# Fitting a nanobody to a KTSC domain-containing protein

A phenylalanine in a loop is the landmark of this site on the target, a KTSC domain-containing protein from Terriglobus. The binder is a nanobody, with three variable loops, CDR1 to CDR3, on a supporting framework.

Target sequence: MTGSIRAMRYDEVGQVLTVDFRDWAGTTRYFEVPPAEWAALSAVFQKAAYLQQVLHPRHRSEHLQAA

Starting nanobody: ELQLVESGGGLVQAGGSLTVSCAASGDTSRTYSMGWSRQAPGKERELVAEIKRSGTIGYADTVKGRFTISRDNAKNTLYLQMNSLKPEDTAMYYCAAHVVLSRTEIETHWGQGTQVTVSG

All structures and binding outcomes here are computer predictions, not measurements. Residues are numbered sequentially along each chain, not by an antibody scheme.

At the start, the binder's Leu47, Glu50 and His98 gather around that phenylalanine, target Phe45. CDR3 also lies along a target strand, pairing backbone to backbone with its Arg6, Met8 and Tyr10. Each variant is made from the best binder so far, called the incumbent.

## G58N/H98Q/T108E

Gly58 in CDR2 has no stable target contact. In CDR3, His98 hydrogen-bonds to the backbone of target Phe45 and rests against that residue and Lys47, while Thr108 pairs with target Arg6. In this variant, the binder's predicted hold on the target is stronger, and all three substitutions carry forward.

Gln98 keeps the histidine's contacts and adds a hydrogen bond to target Lys47. Glu108 keeps the pairing, touches target Ile5 and gains a backbone-mediated bond to Arg22. Asn58 stays free, and binder Trp110 loses its bond to target Ile5. The added CDR3 contacts probably help, though no substitution is isolated.

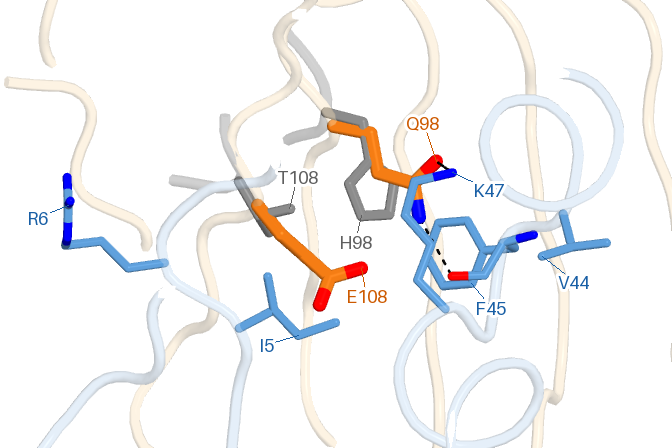
H98Q and T108E, with old side chains gray, new ones orange, and target Ile5, Arg6, Phe45 and Lys47 blue. These views use one predicted model apiece and draw its polar contacts as dashes; some don't hold up in repeat predictions, and the text doesn't count them.

## G35F/I106V/H109Y

Gly35 in CDR1 grazes target Phe45. In CDR3, Ile106 pairs with target Met8 and nestles among Met8, Trp38 and Ser42, while His109 hydrogen-bonds to target Arg22. The substitutions yield a binder predicted to grip far less firmly than the incumbent.

The binder shifts position. Val106 retains only target Met8, Tyr109 scarcely reaches target Arg22, Phe35 finds no stable partner, and binder Gln98 loses its hydrogen bonds. A ring replacing glycine may disturb the fit around target Phase45, but the three effects cannot be separated.

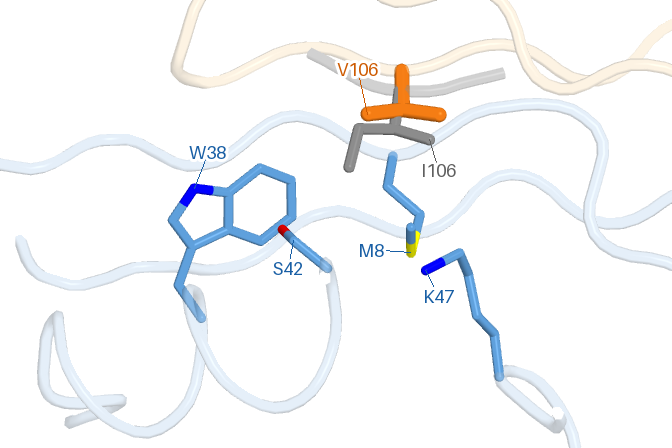
I106V beside target Met8, Trp38, Ser42 and Lys47.

## Y32N/M34W

In CDR1, Tyr32 initially bonds to target Ser42 and Lys47 but has no lasting contact in the incumbent, and Met34 only brushes target Phe45. The mutant is expected to bind just as the incumbent does, and is not kept.

Asn32 and Trp34 remain similarly peripheral, which may explain the tolerance. New contacts from binder Lys52 and Glu108 to target Ala43 and Lys47, respectively, bring no evident benefit.

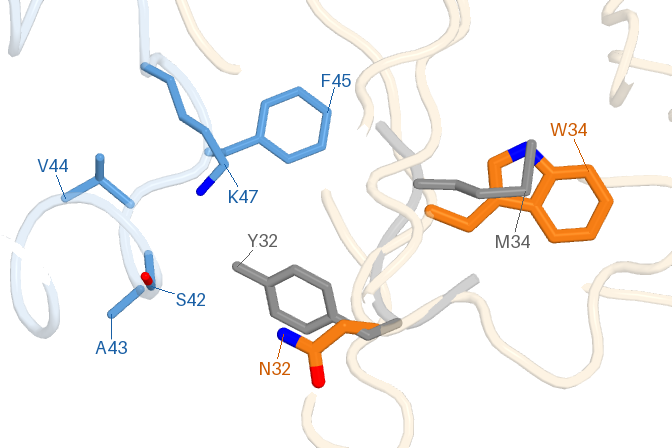
Y32N and M34W near target Ser42, Ala43, Phe45 and Lys47.

## R103P

Arg103 in CDR3 forms a salt bridge with target Glu12 and a backbone hydrogen bond to target Trp38. As a variant of the incumbent, R103P is modelled as an equally effective binder, so arginine stays.

Proline preserves the backbone bond and gives up the salt bridge. That charge pair apparently adds little, as often happens when water competes for both partners.

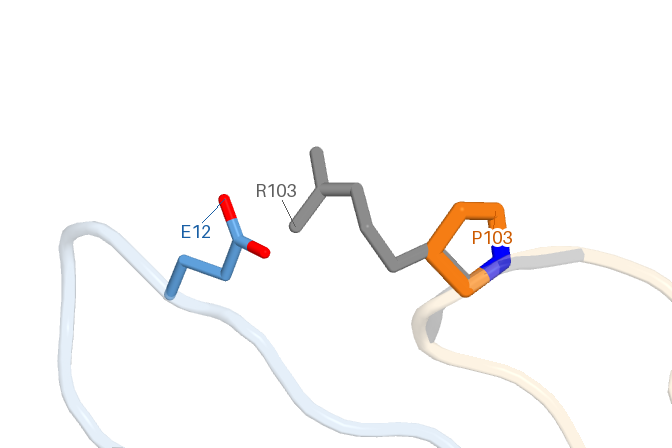
R103P beside target Glu12.

## G35D/I106L

Binder Gly35 skims target Phe45, and Ile106 sits against target Met8, Trp38 and Ser42. In this variant, the computed hold on the target is weaker.

Leu106 keeps the same partners, but Asp35 has none, and binder Gln98 loses target Phase45 and its bond to Lys47. New contacts from binder Lys52, Asn58 and Trp110 do not compensate. A carboxylate near a hydrophobic ring could be costly, though leucine's different branching may also matter.

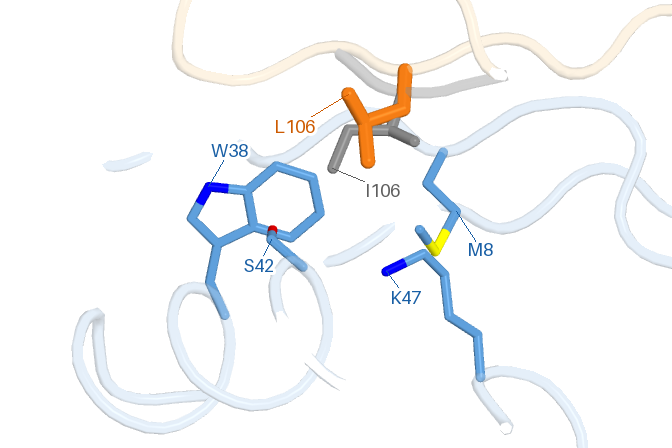
I106L among target Met8, Trp38, Ser42 and Lys47.

## E50H/Q98Y

Glu50 in CDR2 lies against target Phe45, while binder Gln98 touches and hydrogen-bonds to target Phe45 and Lys47. The pair yields a binder expected to grip less firmly than the incumbent.

Both new rings maintain the packing, and Tyr98 still bonds to the backbone of target Phae45. Only the bond to Lys47 disappears, too small a clue to tell which substitution is responsible.

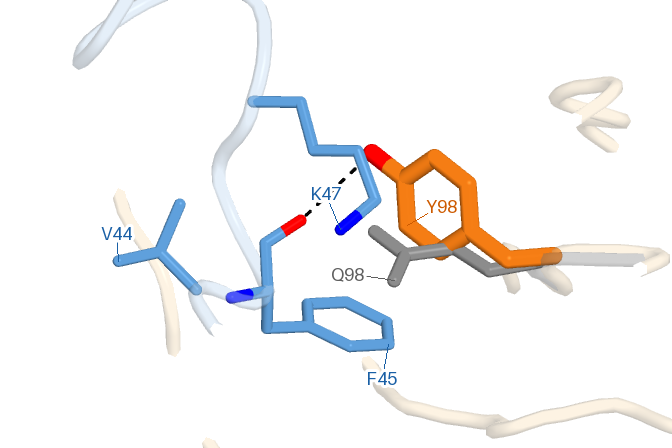
Q98Y with target Val44, Phe45 and Lys47.

## G35A/T104I

Binder Gly35 hardly reaches target Phe45. Thr104 in CDR3 pairs with target Tyr10 and leans on Tyr10 and Glu12. The mutant is predicted to bind less avidly than the incumbent.

Ala35 now presses against target Phae45, and Ile104 keeps the threonine's contacts, so no lost contact explains the result. Even a methyl group may crowd position 35, or position 104 may prefer a polar side chain.

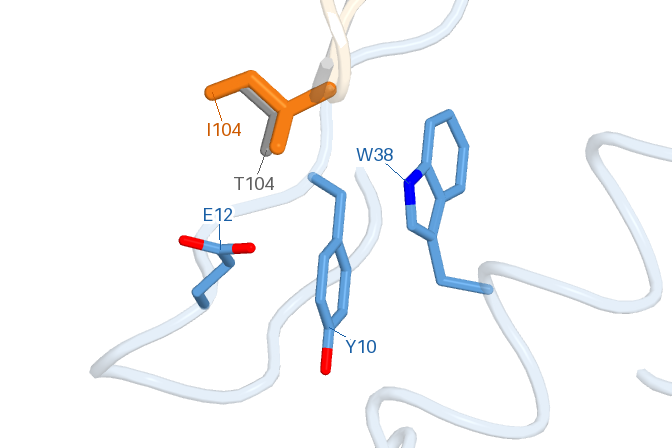
T104I beside target Tyr10, Glu12 and Trp38.

## M34F

Binder Met34 makes only glancing contact with target Phe45. M34F is computed to be as effective a binder as the incumbent, and is set aside.

Phe34 touches just as lightly. As with tryptophan earlier, the extra bulk seems to fall outside the interface.

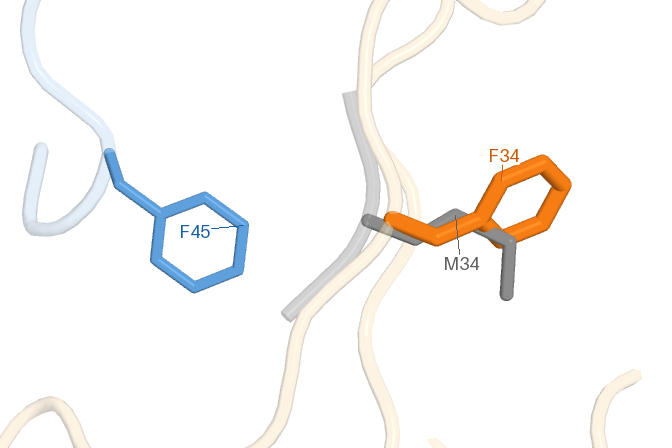
M34F near target Phe45.

## Y32W/I106W

Binder Tyr32 has no stable partner, whereas Ile106 fits against target Met8, Trp38 and Ser42. In this variant, the modelled hold is weaker.

Trp32 remains unengaged. Trp106 keeps target Met8 but trades Trp38 and Ser42 for Ile5, Ala7 and Lys47. Although other contacts appear, binder Gln98 loses its hydrogen bonds. The indole probably cannot fit where isoleucine does, and disturbs its neighbours by settling elsewhere.

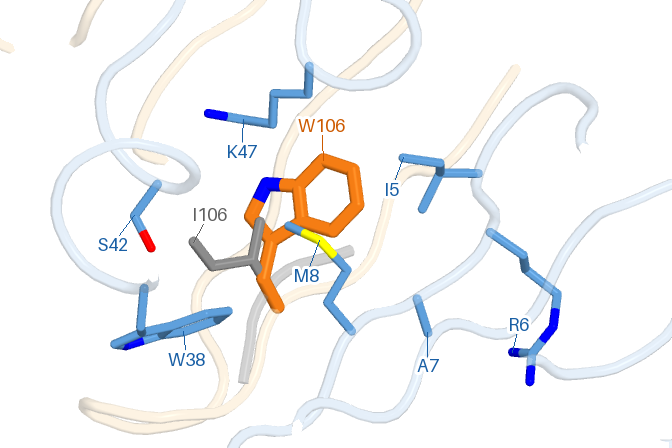
I106W with target Ile5, Ala7, Met8, Trp38, Ser42 and Lys47.

## I106V/E108V

Both binder residues pair with the target strand. Ile106 also touches target Met8, Trp38 and Ser42, and Glu108 contacts target Ile5 and Arg22. The two valines yield a binder predicted to grip about as firmly as the incumbent, which stays.

Both pairings survive. Val106 loses target Ser42, and Val108 turns to target Lys47. Binder Gln98 releases target Phase45, perhaps offset by new hydrogen bonds from framework Arg45, Leu47 and Trp110. Valine, which favors strands as isoleucine does, is tolerated at 106 in this setting.

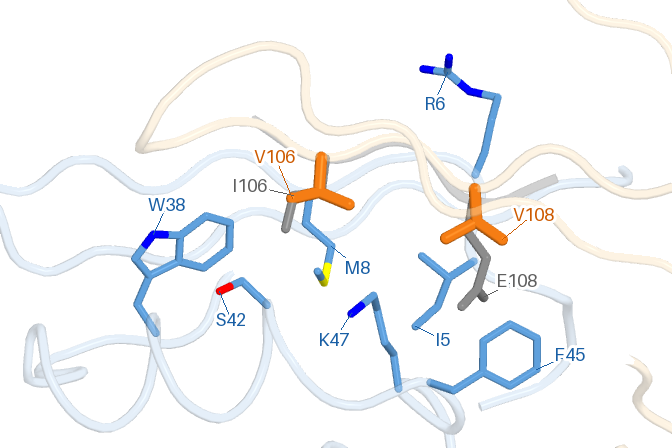
I106V and E108V with target Arg6, Met8, Trp38 and Lys47.

## I106W/E108Q

The same binder positions change, Ile106 between target Met8 and Trp38, and Glu108 beside target Ile5 and Arg6. The mutant is expected to bind far less avidly than the incumbent.

Trp106 exchanges target Ser42 for Lys47. Gln108 drops target Ile5 and Arg22 and bonds to the backbone of target Phase45, while binder Gln98 loses its own bond there. Both variants with Trp106 fare poorly, suggesting excess bulk, though Gln108 may contribute.

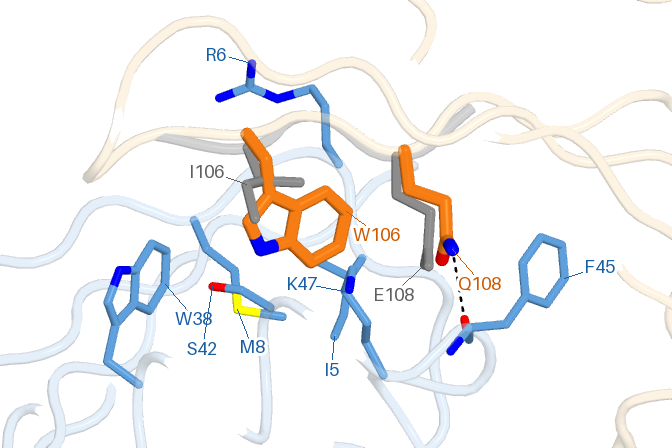
I106W and E108Q with target Arg6, Met8, Trp38, Phe45 and Lys47.

## S33M

Ser33 in CDR1 lightly brushes target Phe45. As a variant of the incumbent, S33M is predicted to be equally effective, and is not adopted.

Met33 makes fuller contact with the ring. The cost of immobilizing a flexible side chain may cancel that gain.

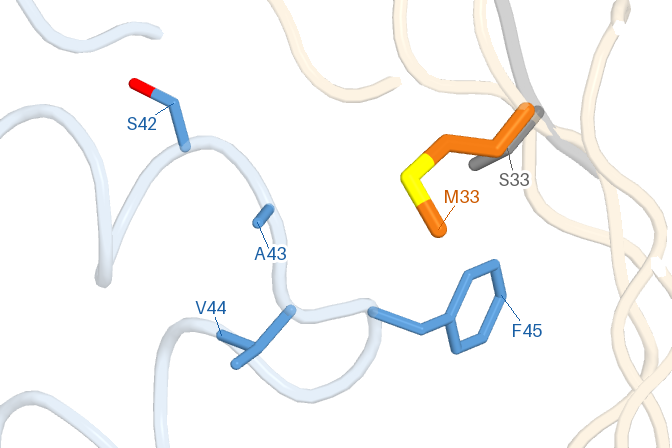
S33M near target Ser42, Ala43, Val44 and Phe45.

## E105W

Glu105 in CDR3 rests against target Arg9. In the E105W variant, the computed hold is essentially unchanged, so glutamate remains.

Trp105 lies against the same arginine. Acids and aromatic rings both suit arginine, so one modest interaction may simply replace another.

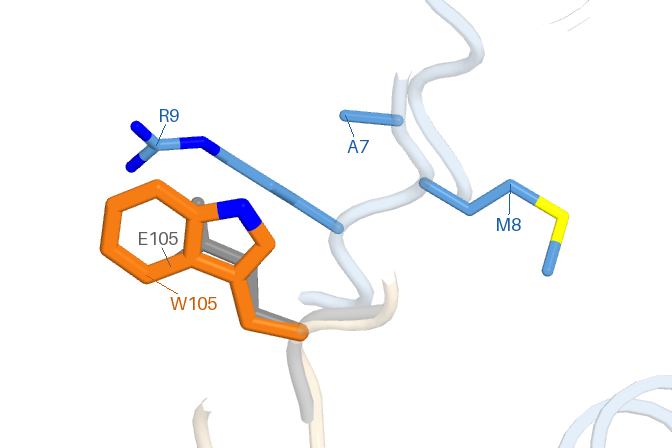
E105W beside target Ala7, Met8 and Arg9.

## Y32K

Binder Tyr32 makes no persistent target contact. Y32K yields a binder modelled to grip just as firmly as the incumbent, and is not retained.

Lys32 finds no partner either, which probably explains why the added charge matters so little.

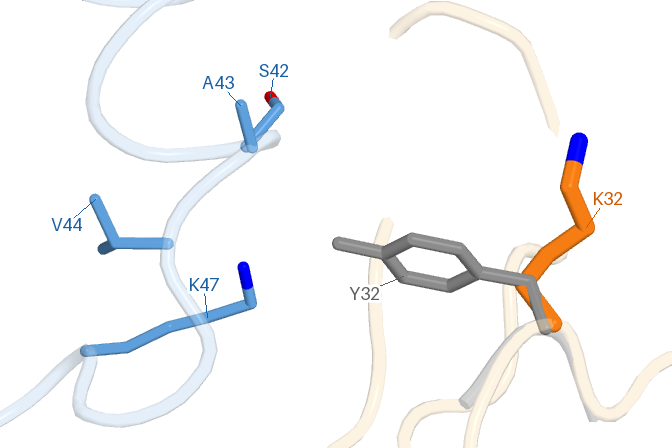
Y32K near target Ser42, Ala43, Val44 and Lys47.

## Y32H/K52T/I106Y

Binder Tyr32 is unengaged, Lys52 in CDR2 grazes target Ala43, and Ile106 meets target Met8, Trp38 and Ser42. The mutant is predicted to bind less avidly than the incumbent.

His32 skims target Ser42, and Thr52 has no stable contact. Tyr106 leaves target Trp38 and Ser42 for Lys47, which binder Gln98 no longer touches. This resembles the tryptophan variants and again suggests that a large ring fits poorly at 106.

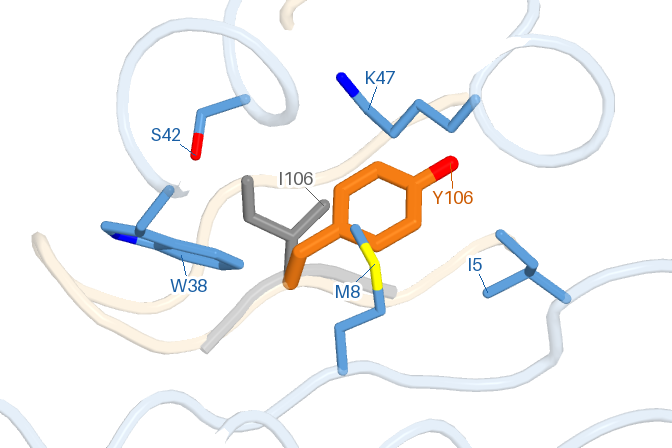
I106Y with target Met8, Trp38, Ser42 and Lys47.

## E50I/A96M/H109Q

Binder Glu50 and Ala96, at the base of CDR3, both touch target Phe45, while His109 bonds to target Arg22. Compared with the incumbent, this variant is a weaker binder in the prediction.

Ile50 and Met96 still meet the ring, but Gln109 hardly reaches target Arg22. Binder Gln98 loses its bond to target Lys47, and Glu108 leaves target Ile5. Crowding by methionine or the lost contacts could be responsible.

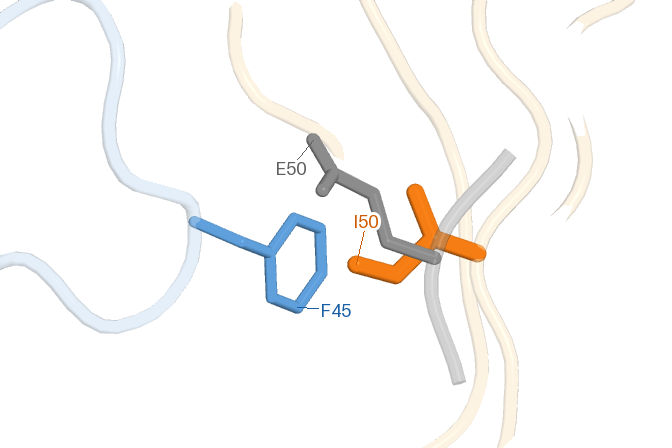
E50I against target Phe45.

## Y32Q/Q98F/E108F

Binder Tyr32 is free, Gln98 bonds to target Phe45 and Lys47, and Glu108 contacts target Ile5, Arg6 and Arg22. In this variant, the predicted hold is about the same, and the incumbent stands.

Gln32 stays free, and Phe98 touches only target Lys47. Phe108 keeps the backbone pairing and spreads across target Ile5, Arg6, Met8 and Lys47. Framework Arg45 bonds to target Ser4 but approaches the like charge of target Arg22. Broader packing may balance the lost hydrogen bonds.

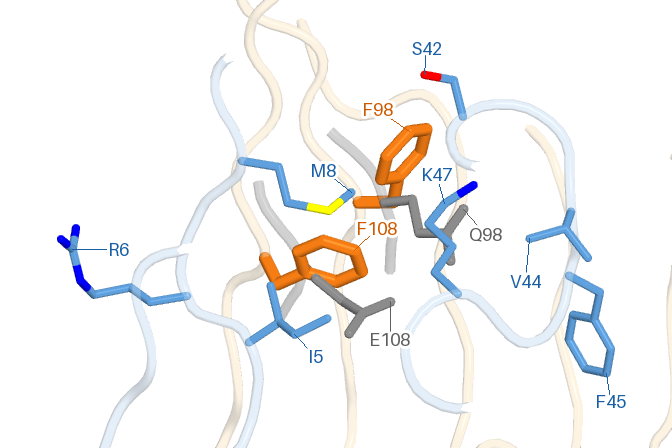
E108F and Q98F with target Ile5, Arg6, Met8, Phe45 and Lys47.

## T31I/E50Y

Thr31 in CDR1 has no lasting contact, and binder Glu50 adjoins target Phe45. The pair yields a binder predicted to grip more firmly, which becomes the incumbent.

Ile31 remains unengaged, while Tyr50 lies against target Phe45. Binder Ser33 now meets that ring more fully, and Lys52 bonds to the backbone of target Ala43. Tyrosine plausibly suits a phenyl neighbour better than glutamate does, although an indirect effect of Ile31 cannot be excluded.

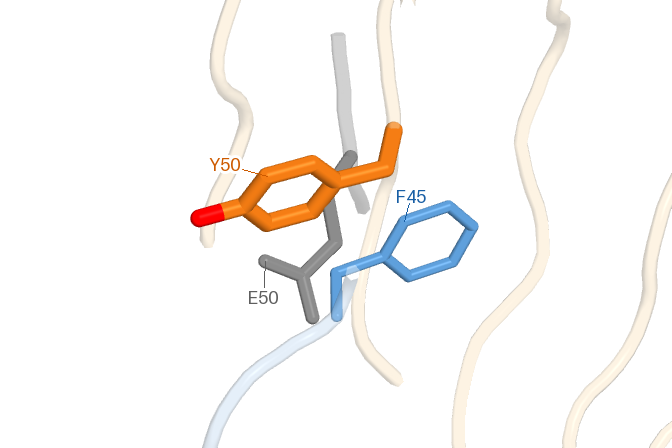
E50Y against target Phe45.

## V99P

Val99 in CDR3 makes no stable contact with the target. The V99P mutant is expected to bind more avidly than the incumbent, and is kept.

Pro99 has no target partner either. Binder His109 picks up a bond to target Arg22, while target Lys47 loses its bond with binder Gln98 and a contact with binder Ile106. These changes do not clearly explain the gain. Proline restricts the backbone and may hold CDR3 nearer its bound shape.

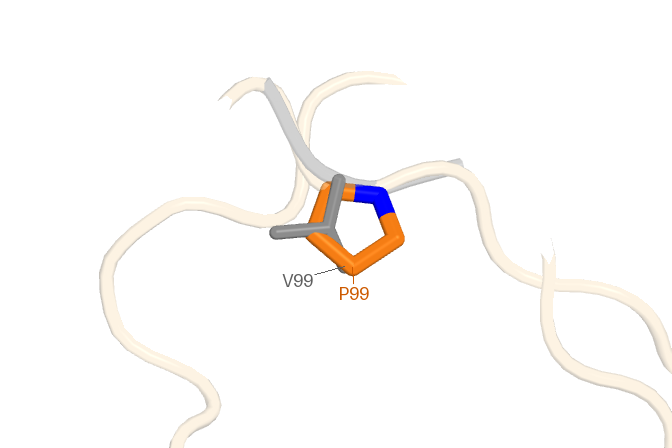
V99P, with no target residue close enough to be drawn.

## The resulting design and what the target wants

The best design overall is T31I/E50Y/G58N/H98Q/V99P/T108E. It is predicted to bind far better than the starting nanobody, with a confidently modelled interface.

Final sequence: ELQLVESGGGLVQAGGSLTVSCAASGDTSRIYSMGWSRQAPGKERELVAYIKRSGTINYADTVKGRFTISRDNAKNTLYLQMNSLKPEDTAMYYCAAQPVLSRTEIEEHWGQGTQVTVSG

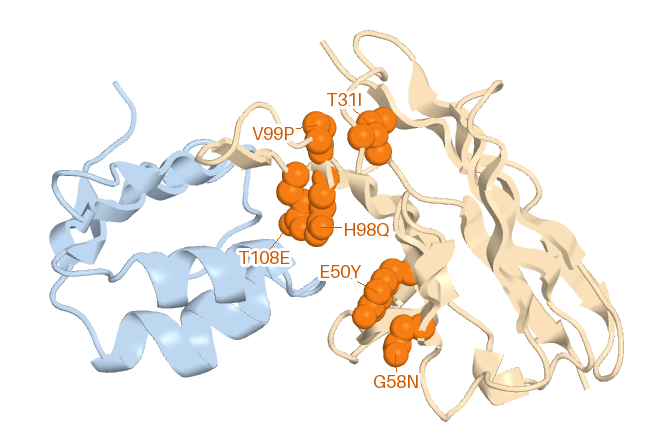
The whole final complex, with the target pale blue, the binder pale orange, and side chains that differ from the start as orange spheres.

The predictions favor a binder that surrounds target Phe45 and pairs with the target strand. Around the ring, they favor aromatic Tyr50 and a Gln98 that can hydrogen-bond to the target backbone, supported by binder Ser33, Leu47 and Lys52. Both favored residues arrive with other substitutions, so their individual worth is uncertain.

Along the strand, binder positions 104, 106 and 108 supply the backbone pairing. Position 106 appears to need a compact, branched hydrophobic side chain, preferably isoleucine, against target Met8, Trp38 and Ser42. Position 108 is more accommodating, with Glu108 and neighbouring His109 reaching target Arg22 in the best design. Proline at 99 improves predicted binding without direct contact.

Binder positions 32, 33, 34, 103 and 105 tolerate change but show no gain from it. The predictions argue against large aromatic rings at 106 and against replacing Gly35, though both warnings rest on variants with several substitutions.